The target is ribonuclease P protein component 2 from a Candidatus Woesearchaeota archaeon.

Target sequence: MQKKTKIKVLTPTLREKKRYLVYSVDYFGNKASESLKLKNTMNKGLLDFLGTFGYASAGVMFIKGSGKKGILRVDRKHVDHVRTSLMTVKKIDSKDITIRCLGLSGSVNKANQIYESI

Starting minibinder: MSLEDISANDPDPSSVFEGLFKIYDIASELVLSSSSSSSSSSSSSREKKREELKELHEKFAEFYRKNESKYSELDSRLLSRMLDRIEELIRKI

The two are predicted to dock like this:
């Protein structure tokens, strides 16, 4: 006996629930940090403010980036939380920075266009 | 970016976050541009903008305190830290 059509469990719709956040980093004339250092600093800020469970729940994925800009994928419900956590990151390697959100889209293609424009 | 589009009148957390994001962006831009000569006399338009941002920040801080009980622990923590960050930026202008 096989009741295959009734075994399907409702799964989350990832594409409807994700947003791509395009960010940039201002170094105020100082030399930009390397990509890995920025990523680690951003991850520390996210963990510090969201906690381990909150960070996991936000679904943060680093899509691409340099030391000056990048794209994150984030759960739609936590966009404000992630955005705020990043904006409170104020230093990397003793250099003052600001991180700003320059674009937010449900489409990775649109996010890539914004990323390339900056 | 226009300061006139920013108001503290909706207690919904998303509205408060959005207002603070706008203040943060304007403050960040002013800090970036303030590396030019600041030895001019006391009537600079930069000081006027700084005071306008300071007033907006105080309005949002007061609004946050009045509505704090409506926010989750996470939202309250994040909003409070953002208010602190904006104050730091305004001092650097």

All structures and binding effects here are model predictions, and experiments might show something different.

## Step 1: D25I and R77K

Binder D25, on helix 1, grazes target M87 and R100, while R77, on helix 3, hydrogen-bonds to the backbone of target F49. Swap in D25I and R77K, and predicted binding ends up far weaker. The variant cannot be placed reliably, so no contacts explain the loss. The starting sequence remains the working design.

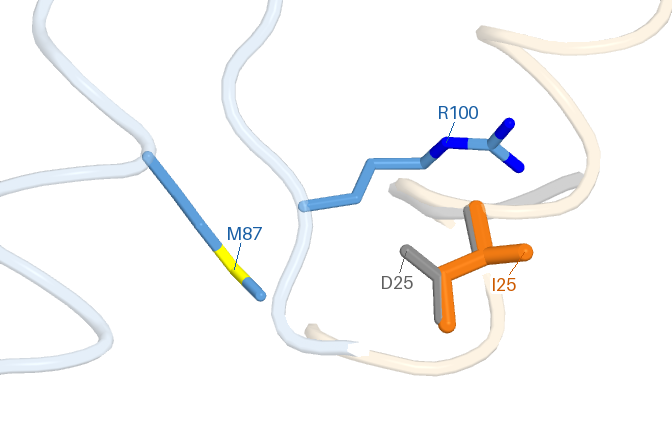
D25I overlaid on the earlier pose near M87 and R100, with the old side chain gray, the new one orange and target residues blue. Here and below, any dashes link polar atoms that lie close in one sampled model; the text follows the consensus of the predictions, so the two can differ.

## Step 2: F21D, D75W, M82W and E88D

Binder F21 lies against target D80, R83, T84 and M87. D75 hydrogen-bonds to target H81, M82 touches T84, and E88 pairs with K90. Once these substitutions are made, the binder is predicted to grip far more loosely. No dependable pose emerges. A carboxylate near target D80 and M87 may be unfavorable, as may the bulky tryptophans.

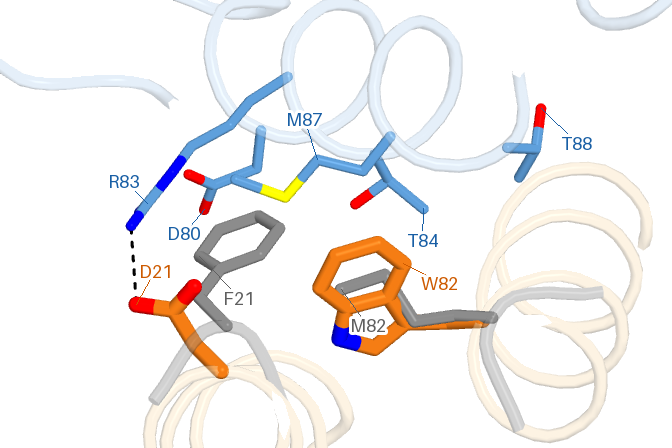
F21D and M82W beside target D80, R83, T84, M87 and T88.

## Step 3: E18Q, F21K, L74V and K92R

Besides replacing F21, this step alters binder L74, which touches target L50 and H81, and E18 and K92, which form salt bridges with target R83 and D96. The set is expected to lower affinity sharply. Again the pose is uncertain. Position 21, close to nonpolar target M87, may tolerate charge of either sign poorly.

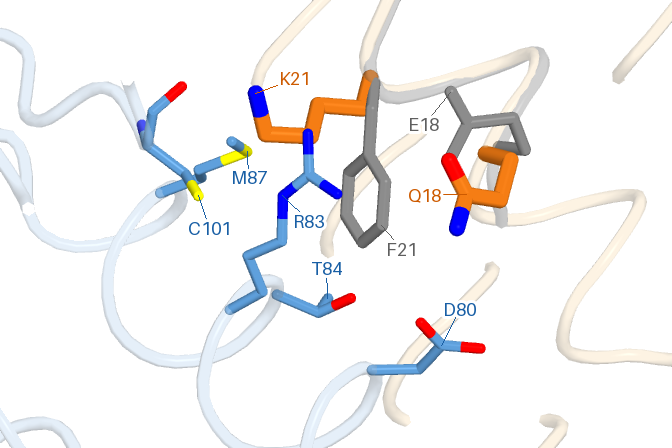
F21K and E18Q overlaid on the earlier pose near target D80, R83, T84 and M87.

## Step 4: Y24L, D25Y, V31D and L32Y

Binder Y24, next to D25, rests on target M87 and hydrogen-bonds to the I99 backbone. V31 and L32 cover target F28. Together, the substitutions seem to hurt modelled binding badly. Without a reliable pose, reasons are tentative: leucine cannot supply tyrosine's hydrogen bond, and aspartate is a poor partner for phenylalanine.

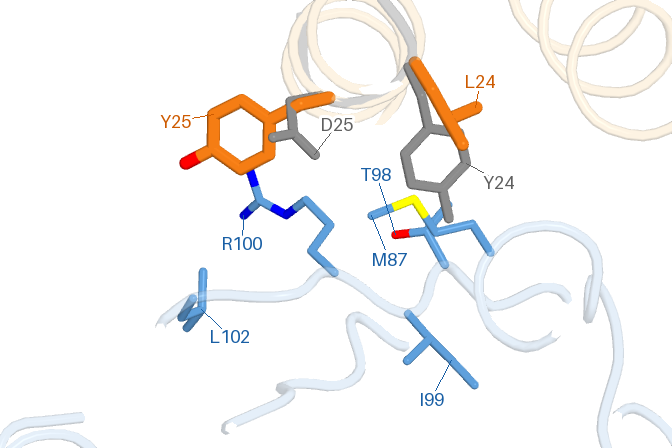
Y24L and D25Y overlaid on the earlier pose near target M87, I99 and R100.

## Step 5: F17Y and V31A

Binder F17 contacts target D80, H81 and T84, and V31 touches target F28. In the model, F17Y with V31A appears to boost binding, and both enter the working design.

Each keeps its partners. Binder Y24, L32 and S35 gain contacts with target I99, D26 and F28, respectively, while E18 loses its salt bridge. Tyrosine may suit its polar surroundings, or alanine may let helix 1 settle closer.

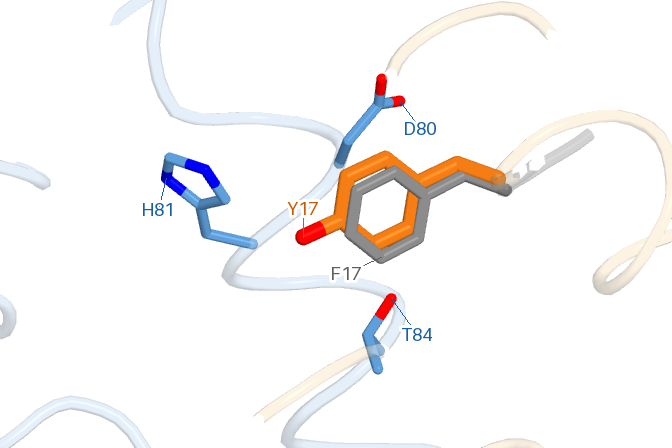
F17Y against target D80, H81 and T84.

## Step 6: S35L, L78Y, R81M and R85I

Binder S35 touches target F28, L78 meets F49, H81 and T84, and R81 lies on F49. Binder R85 hydrogen-bonds to the target backbone at M87 and I97 and rests against T88 and K90. With these swaps, predicted binding ends up weaker.

The first three positions keep their partners, but I85 only leans on target M87 and T88. Losing arginine's hydrogen bonds is a plausible cause.

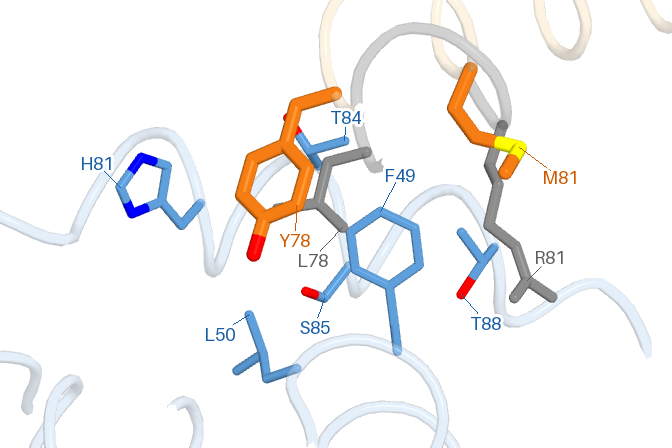
L78Y and R81M near target F49, H81 and T84.

## Step 7: R85N and E88Q

Binder R85 holds the target backbone, and E88 pairs with target K90. Once both become amides, the binder is expected to hold far more loosely than the working design. N85 only brushes target T88 and K90, and Q88 makes no lasting contact. Asparagine is probably too short, and glutamine lacks the charge for a salt bridge.

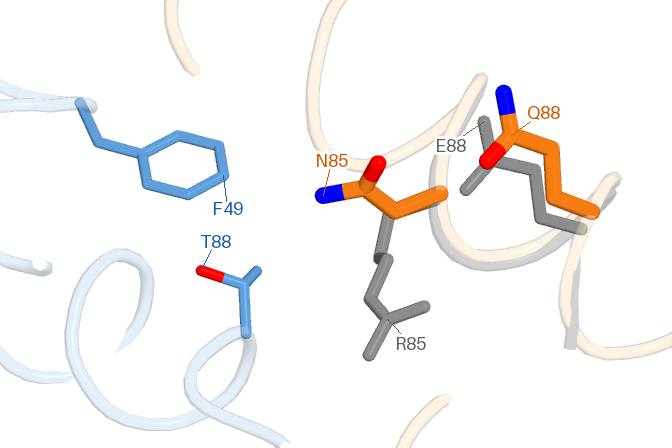
R85N and E88Q with target F49 and T88, the old binder overlaid on the new pose.

## Step 8: S14T and E29Y

In the working design, S14 and E29 only skim target D80 and R100, respectively. S14T with E29Y is expected to lower affinity. T14 stays marginal and Y29 finds no steady partner. The cost may be indirect, since binder E18 approaches the like-charged target D80 and Y17 loses target H81.

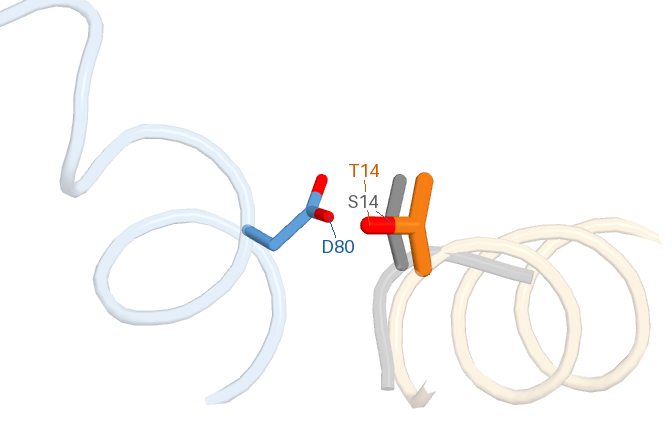
S14T beside target D80.

## Step 9: E18A, R77N, R85I and E88F

Binder E18 grazes target R83, R77 and R85 bond to the target backbone, and E88 pairs with target K90. Replacing them seems to hurt predicted binding greatly. Only I85 stays in steady contact, against target T88 and K90. Helix 3 likely suffers from losing these hydrogen bonds and the salt bridge together.

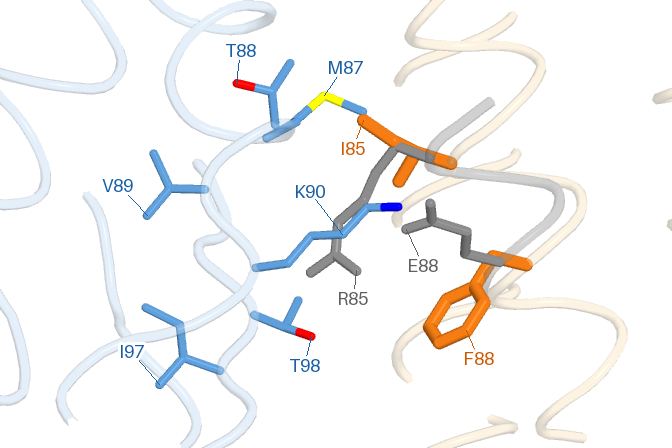
R85I and E88F near target M87, T88, K90 and I97.

## Step 10: L74Y and E88D

Binder L74 sits against target L50 and H81, and E88 bridges to target K90. As modelled, L74Y with E88D appears to compromise binding. D88 keeps the bridge, while Y74 retains only H81. Binder Y17 and D75 both lose that histidine, suggesting that the larger ring disturbs its neighbors.

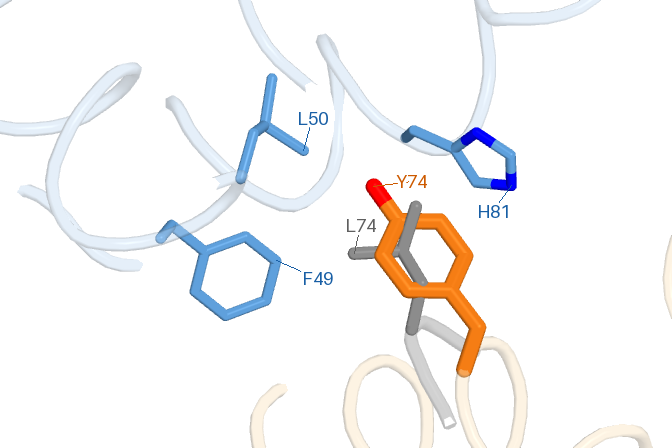
L74Y near target F49, L50 and H81.

## Step 11: M82L and K92R

Binder M82 contacts target T84 and M87, while K92 touches target F28 and pairs with D96. Swap in M82L and K92R, and the result is a stronger predicted binder. Both are carried forward.

Those contacts persist, and R92 also lies against D96. Leucine may fill the site with less flexibility, or arginine may engage the carboxylate better; this step cannot separate the two.

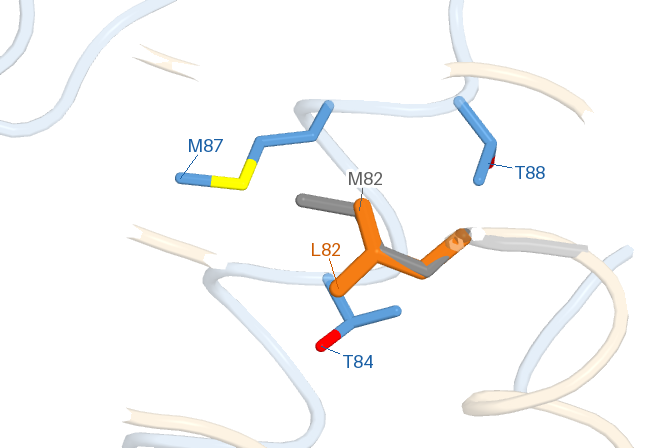
M82L beside target T84, M87 and T88.

## Step 12: F21G, L32V, L79F and R81A

Binder F21 spans target D80, R83, T84 and M87. L32 touches target D26 and F28, R81 touches F49, and L79 has no steady target partner. Once the substitutions are made, the binder is predicted to grip more tightly, and it becomes the working design.

V32 and A81 keep their partners, while G21 merely grazes M87. Binder S28 and L74 gain target R100 and F49, and R77 adds a hydrogen bond to the D48 backbone. Smaller side chains may let the helices seat better. The F21 ring is dispensable in this combination.

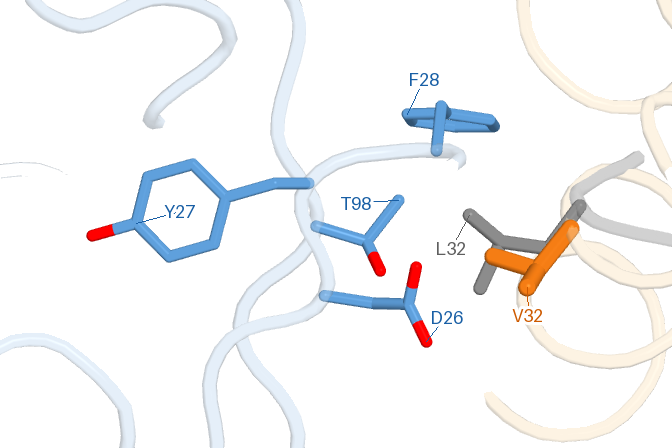
L32V near target D26, Y27, F28 and T98.

## Step 13: L74V and R92F

Binder L74 now touches target F49, L50 and H81, and R92 engages target F28 and D96. L74V with R92F is expected to leave affinity about intact, and the working design stays. V74 keeps only H81, and F92 scarcely reaches D96. The lost contacts, including the salt bridge, may contribute little.

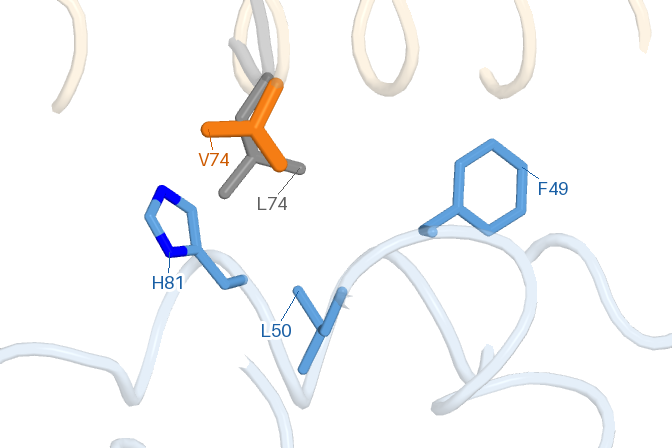
L74V near target F49, L50 and H81.

## Step 14: V32R, L78F, R85Q and E88R

Binder V32 touches target D26 and F28, and L78 nestles among F49, H81, T84 and S85. Binder R85 bonds to the target backbone at M87, V89 and I97, and E88 pairs with K90. These substitutions seem to hurt computed binding severely.

F78 keeps its contacts, but Q85 loses the I97 bond. R32 and R88 approach target R100 and K90, so repulsion may outweigh a new bridge from R88 to D96.

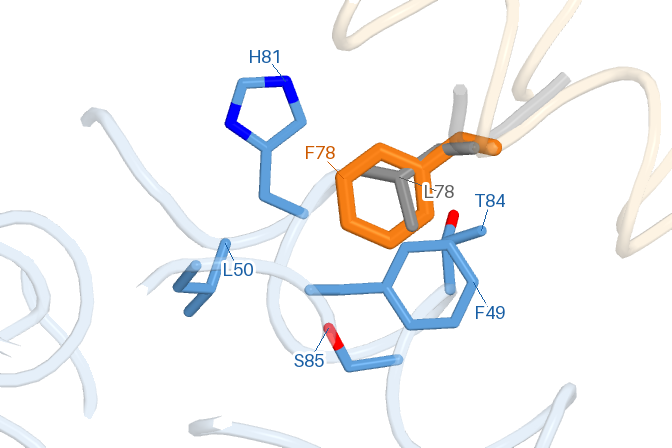
L78F among target F49, L50, H81, T84 and S85.

## Step 15: V32T and L78P

Binder V32 rests on target D26 and F28, and L78 on F49, H81, T84 and S85. In the prediction, V32T with L78P appears to compromise binding heavily. T32 keeps both partners, but P78 retains only F49. Proline probably distorts helix 3, as binder L74 also loses contacts.

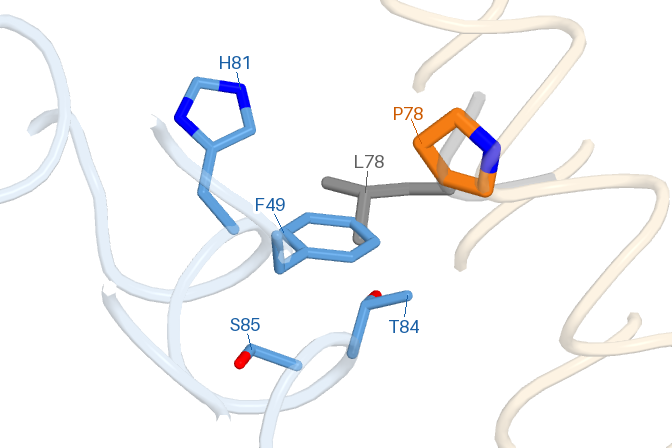
L78P near target F49, H81, T84 and S85.

## Step 16: S28V and R77K

Binder S28 hydrogen-bonds to target T98 and touches R100, while R77 bonds to the target backbone at D48 and F49. Swap in S28V and R77K, and predicted binding ends up much like that of the working design, which is retained. Both positions keep their packing but lose their hydrogen bonds, which therefore seem dispensable here. This casts suspicion on D25I in step 1, although the surrounding sequence differs.

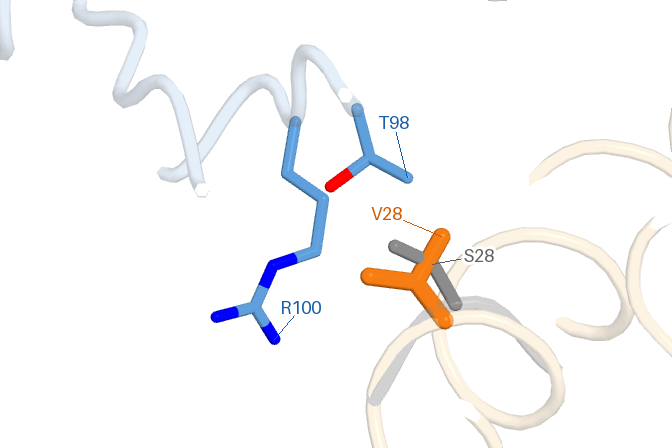
S28V beside target T98 and R100.

## What the target favors

The best design comes from step 12 and is predicted to bind far better than the start. It carries F17Y, F21G, V31A, L32V, L79F, R81A, M82L and K92R.

Final sequence: MSLEDISANDPDPSSVYEGLGKIYDIASELAVSSSSSSSSSSSSSREKKREELKELHEKFAEFYRKNESKYSELDSRLFSALLDRIEELIRRI

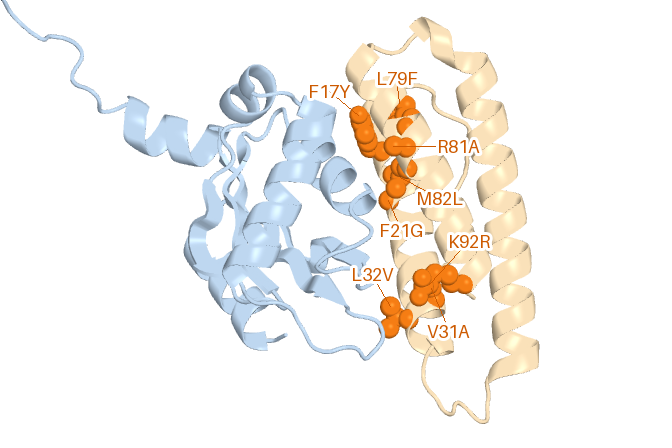
The final complex, with the target pale blue, the binder pale orange and side chains that differ from the start as orange spheres.

On binder helix 3, the predictions favor arginine at 85, long enough to donate hydrogen bonds to the target backbone at M87, V89 and I97, and glutamate at 88, opposite target K90. Every variant altering either fares worse, though neither is changed alone. Leucines at 78 and 82 cover the target surface formed by F49, H81, T84 and M87.

On helix 1, they favor tyrosine at 17 against target D80, H81 and T84, tyrosine at 24 reaching the I99 backbone, and a compact nonpolar residue at 32 against F28. Small residues serve at binder positions 21, 31 and 81, while 28, 74, 77 and 92 tolerate some change.

Judging from combined substitutions, the predictions discourage charge at 21, aspartate at 31, positive charge at 32 or 88, a bulky ring at 74 and proline at 78.